The target is the ImpC protein: MLRLVMLRIELLFDELQLKNMKPGTLKALREEVEKKLSSRGYEFRLRVEKASSPMVSISGTSNAKEKQKIMDMLEEIWMDT

The starting minibinder is: EEEEEEEEEEEEEEEDEEDRRIRIQILLLIMILQFLARQGSKKAKKAFEKSEKRAIKFIEKLEKNGYKKIVEEFKDEIFKIFRKYREKKQ

All structures and binding outcomes here are computational estimates, and none has been measured.

What do R23→F and R38→E, both in the binder's first helix, do to binding?

Prediction: Together they weaken it. F23 stays against target M21 and K22 but cannot make the arginine's hydrogen bond to the target's N20 backbone. Position 38 is peripheral either way, and binder R21 loses its salt bridge to target E32. The starting design remains the parent sequence.

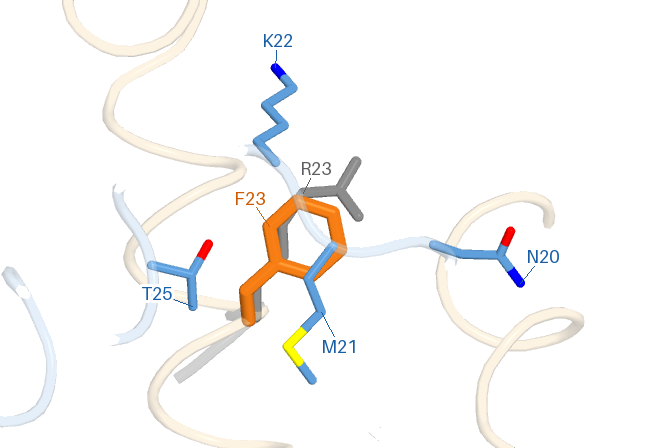
R23→F beside target N20, M21 and K22, with the old side chain gray, the new one orange and the target blue. These views use one predicted model apiece and draw its polar contacts as dashes; the text counts only contacts that most of the models share.

How does the binder fare with I24→V in helix 1 and E73→V in helix 3?

Prediction: Binding weakens. The smaller V24 still meets target A28 and L29. V73 stays beside target N20, but the backbone hydrogen bond there disappears, as does binder R21's salt bridge.

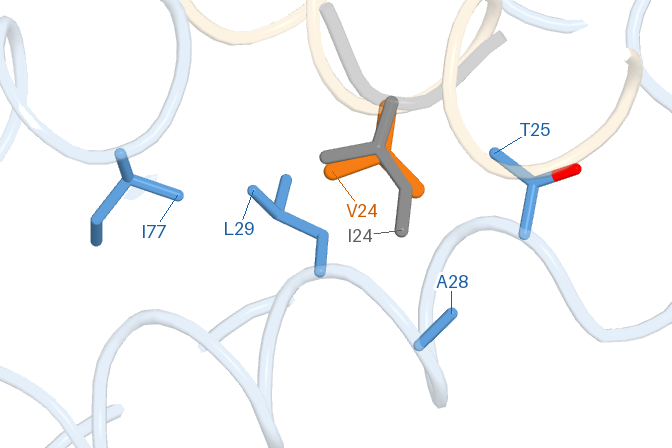
I24→V near target A28 and L29.

What about I32→T in helix 1 with F74→H in helix 3?

Prediction: This mutant strengthens binding and becomes the parent sequence. T32 keeps the isoleucine's contacts with target L74 and E75, adds M71 and hydrogen-bonds to W78. H74 retains target M21 but leaves N20. Threonine's hydroxyl may suit the polar NH of the tryptophan ring, though neither mutation is tested alone.

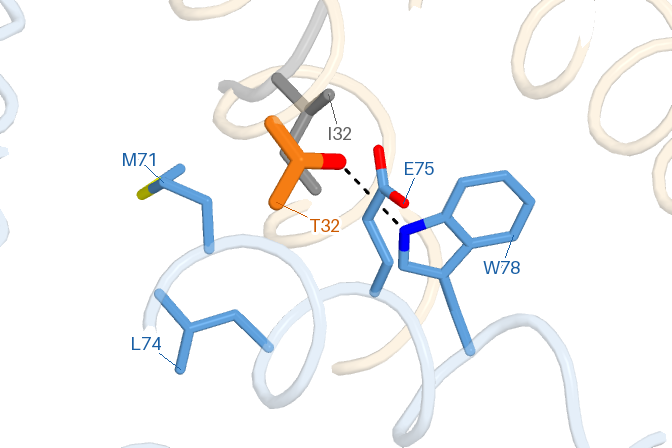
I32→T among target M71, L74, E75 and W78.

What follows from L28→F in helix 1 and E73→L?

Prediction: Binding is much weaker. F28 adds target L74 and W78 to the leucine's L29, V33 and I77, while L73 stays by target N20. However, binder T32 loses its hydrogen bond to W78, so the ring may crowd this hydrophobic patch.

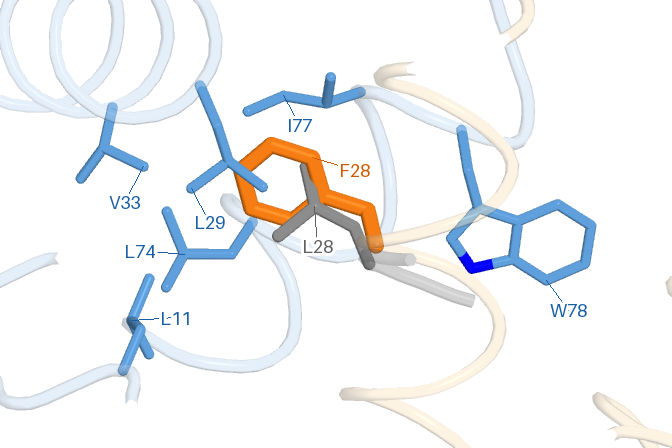
L28→F among target L29, V33, L74, I77 and W78.

How do E15→Q, in a binder loop, and E77→R, in helix 3, affect binding?

Prediction: They weaken it sharply. Q15 loses contact with target K22. R77 trades a hydrogen bond to target Q17 for simple contact and a salt bridge with target D14. Both mutations make the binder less negative, but the contacts do not explain so large a drop.

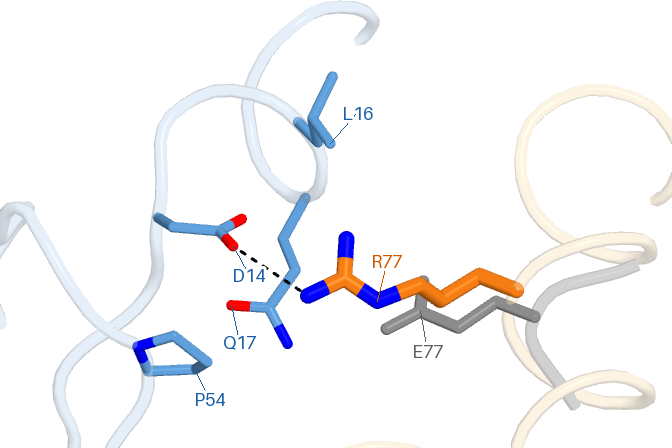
E77→R near target D14 and Q17.

And E15→V with A55→Y in helix 2?

Prediction: A large loss of binding results. V15 lets go of target K22. Alanine 55 sat against target W78, whereas tyrosine only grazes it, perhaps because the larger side chain does not fit there.

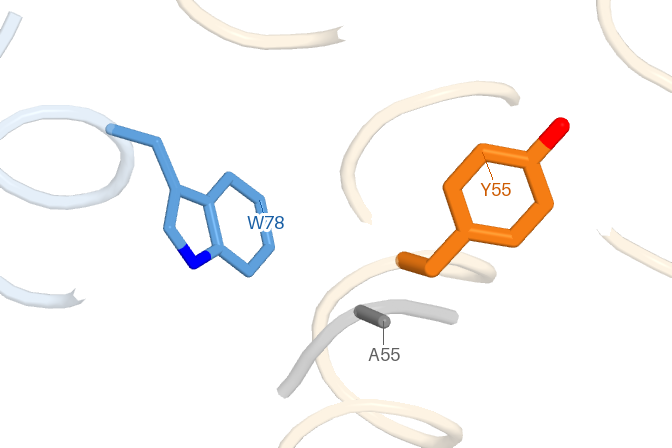
A55→Y beside target W78.

What happens with A55→G and E77→N?

Prediction: The pair weakens binding. Without its methyl group, position 55 hardly reaches target W78, and glycine may also loosen the helix. N77 hydrogen-bonds to the target's L16 backbone in place of Q17.

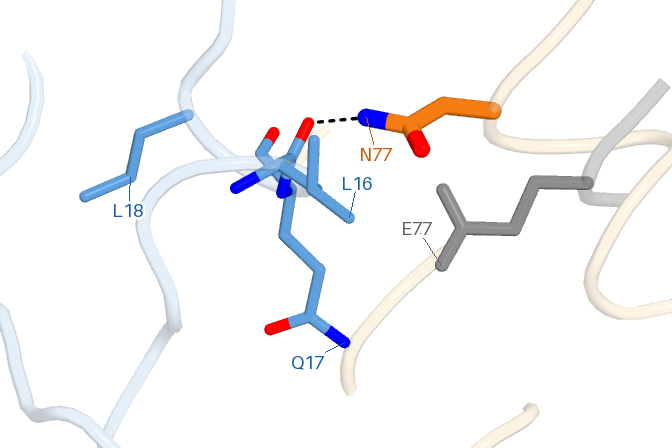
E77→N near target L16 and Q17.

What does F35→L in helix 1 do alone?

Prediction: Binding is essentially unchanged, and the parent sequence stays. Leucine keeps the contacts with target V56 and M71 and adds S57 and I58, suggesting that this mostly hydrophobic surface does not require an aromatic ring.

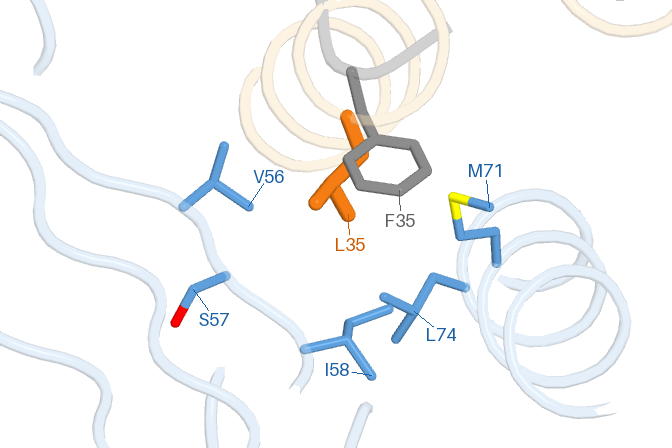
F35→L near target V56, S57, I58 and M71.

What does E73→V do on its own?

Prediction: It weakens binding. Both residues touch target N20, though binder T32 loses its hydrogen bond to target W78. This polar loop may prefer a polar neighbor, which would fit the earlier mutants carrying valine or leucine here.

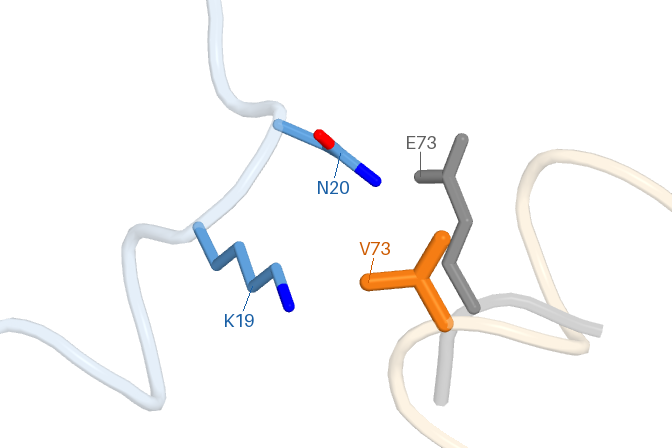
E73→V beside target K19 and N20.

How does F58→D in helix 2 combine with E77→T?

Prediction: Binding weakens greatly, and no reliable complex is modelled. F58 had rested against target W78 and T81, and E77 had hydrogen-bonded to target Q17. Replacing an aromatic partner of W78 with a charge is plausibly costly, but the two effects cannot be separated.

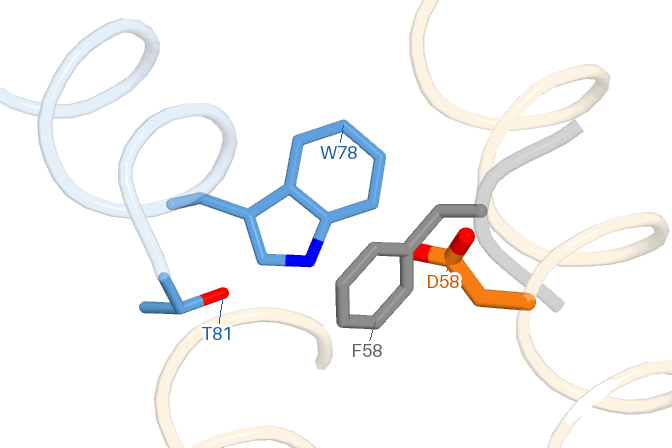
F58→D near target W78 and T81.

What comes of I24→M with F35→Y?

Prediction: Binding strengthens, and this is the new parent sequence. The longer, flexible M24 keeps target A28 and L29 and extends to E32 and I77. Y35 meets target V56 and M71 as phenylalanine did. Binder R21 and Q25 also gain polar links to target D80. Methionine's reach may help, although the mutations are only tested together.

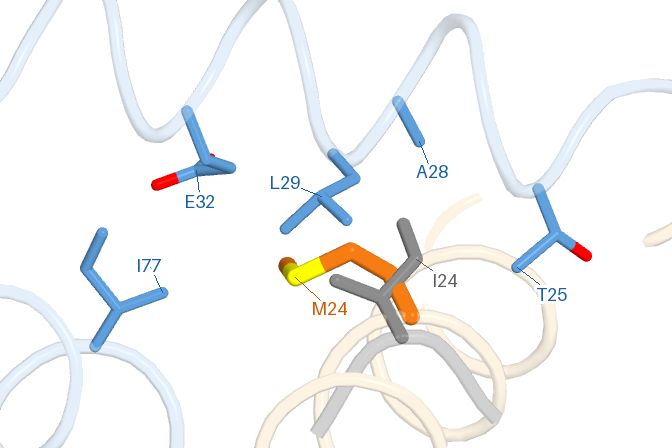
I24→M among target A28, L29, E32 and I77.

What is the effect of R21→E in helix 1?

Prediction: The charge reversal weakens binding. Arginine formed salt bridges with target E32 and D80 and a hydrogen bond to the D80 backbone. Glutamate merely brushes target T81, probably repelled by those acidic residues.

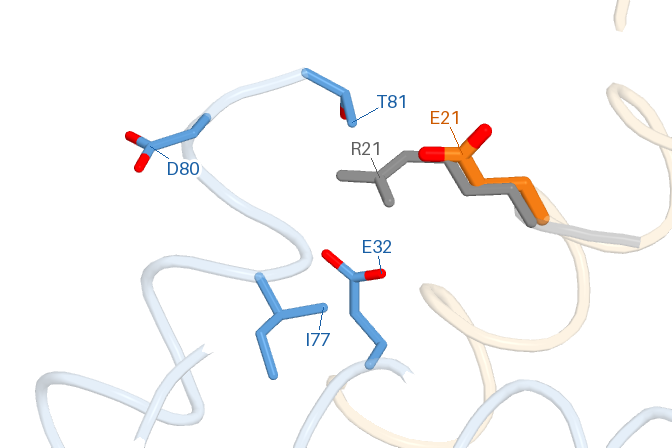
R21→E near target E32, D80 and T81.

What about E11→R in the loop and M31→V in helix 1?

Prediction: They make little difference, and neither is kept. Position 11 has no lasting contact with the target either way. V31 keeps target F13 and V56 but loses L11, a contact that seems dispensable.

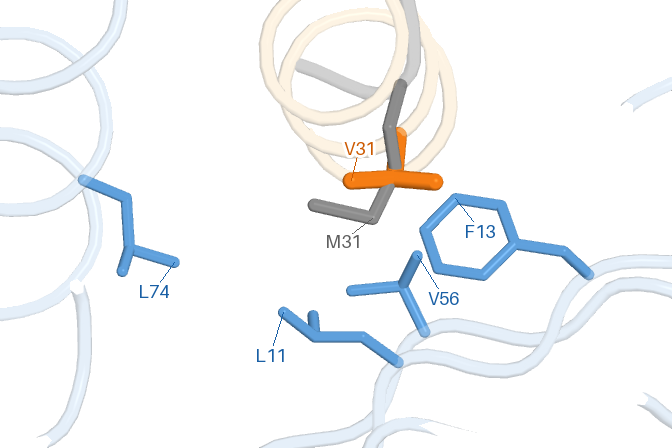
M31→V near target L11, F13 and V56.

How does the binder respond to Q25→G in helix 1?

Prediction: With far weaker binding. Glutamine hydrogen-bonded to the backbone of target I77 and D80 and lay against W78. Glycine has no side chain to do either and may destabilize the helix. Binder R21 also loses its salt bridge to D80.

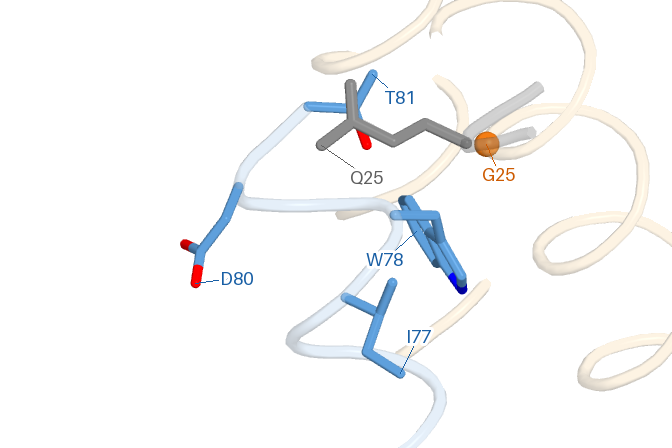
Q25→G near target I77, W78 and D80.

What does R23→M change?

Prediction: Binding stays about level, so R23 is retained. Methionine lies along target M21 and K22. It gives up the hydrogen bond to the target's N20 backbone but removes a positive charge near K22, and these effects may cancel.

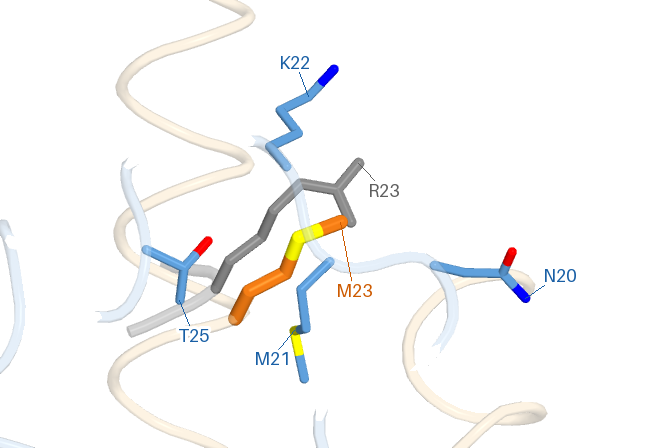
R23→M beside target N20, M21 and K22.

What happens with M31→A?

Prediction: It strengthens binding and joins the parent sequence. Alanine touches only target F13, giving up L11 and V56, while binder E77 gains contact with target L16. The contacts do not explain the gain. A very small side chain may let the helix settle more comfortably, with valine too bulky to do the same.

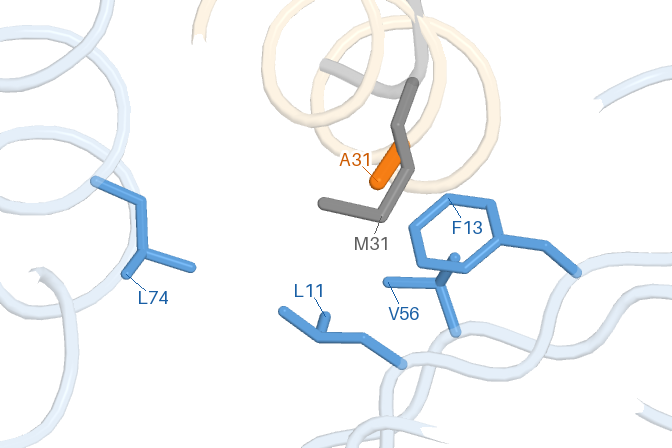
M31→A near target L11, F13 and V56.

How do R54→K in helix 2 and E73→Q fare?

Prediction: Binding holds steady, and the parent sequence stands. K54 preserves the salt bridge to target E75 and the contact with M79. Q73 stays against target N20, suggesting that polarity matters more there than charge.

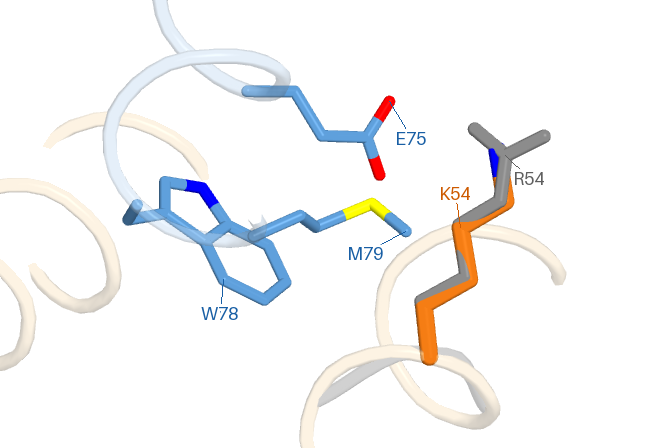
R54→K near target E75 and M79.

The best design overall carries I24→M, M31→A, I32→T, F35→Y and F74→H. It has a confidently modelled interface and is predicted to bind much more strongly than the starting design: EEEEEEEEEEEEEEEDEEDRRIRMQILLLIATLQYLARQGSKKAKKAFEKSEKRAIKFIEKLEKNGYKKIVEEHKDEIFKIFRKYREKKQ

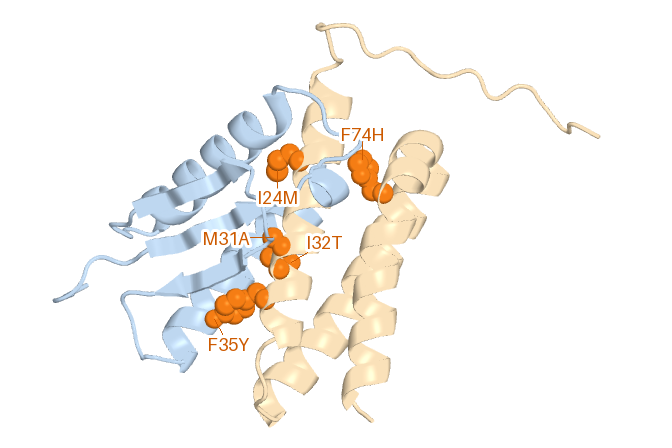
The final complex, with the target pale blue, the binder pale orange and the side chains that differ from the start as orange spheres.

What does this target want from a binder?

The predictions favor a first helix that combines well-fitted hydrophobic residues with polar anchors. Binder M24, L27 and L28 cover the patch around target L29, while leucine or an aromatic residue at 35 meets target V56 and M71. Alanine is preferred at 31. Binder R21 supplies a positive charge for target E32 and D80, and Q25 bonds to the nearby backbone. Target W78 is surrounded by binder Q25, L28, L29, T32, A55 and F58. Arginine or lysine at 54 pairs with target E75, and a polar residue at 73 suits target N20.

Single mutations argue against a negative charge at 21, glycine at 25 and valine at 73. Paired mutations, less conclusively, warn against added bulk at 28 or 55, glycine at 55, aspartate at 58 and replacing E15 or E77. Extra contacts alone do not ensure stronger predicted binding.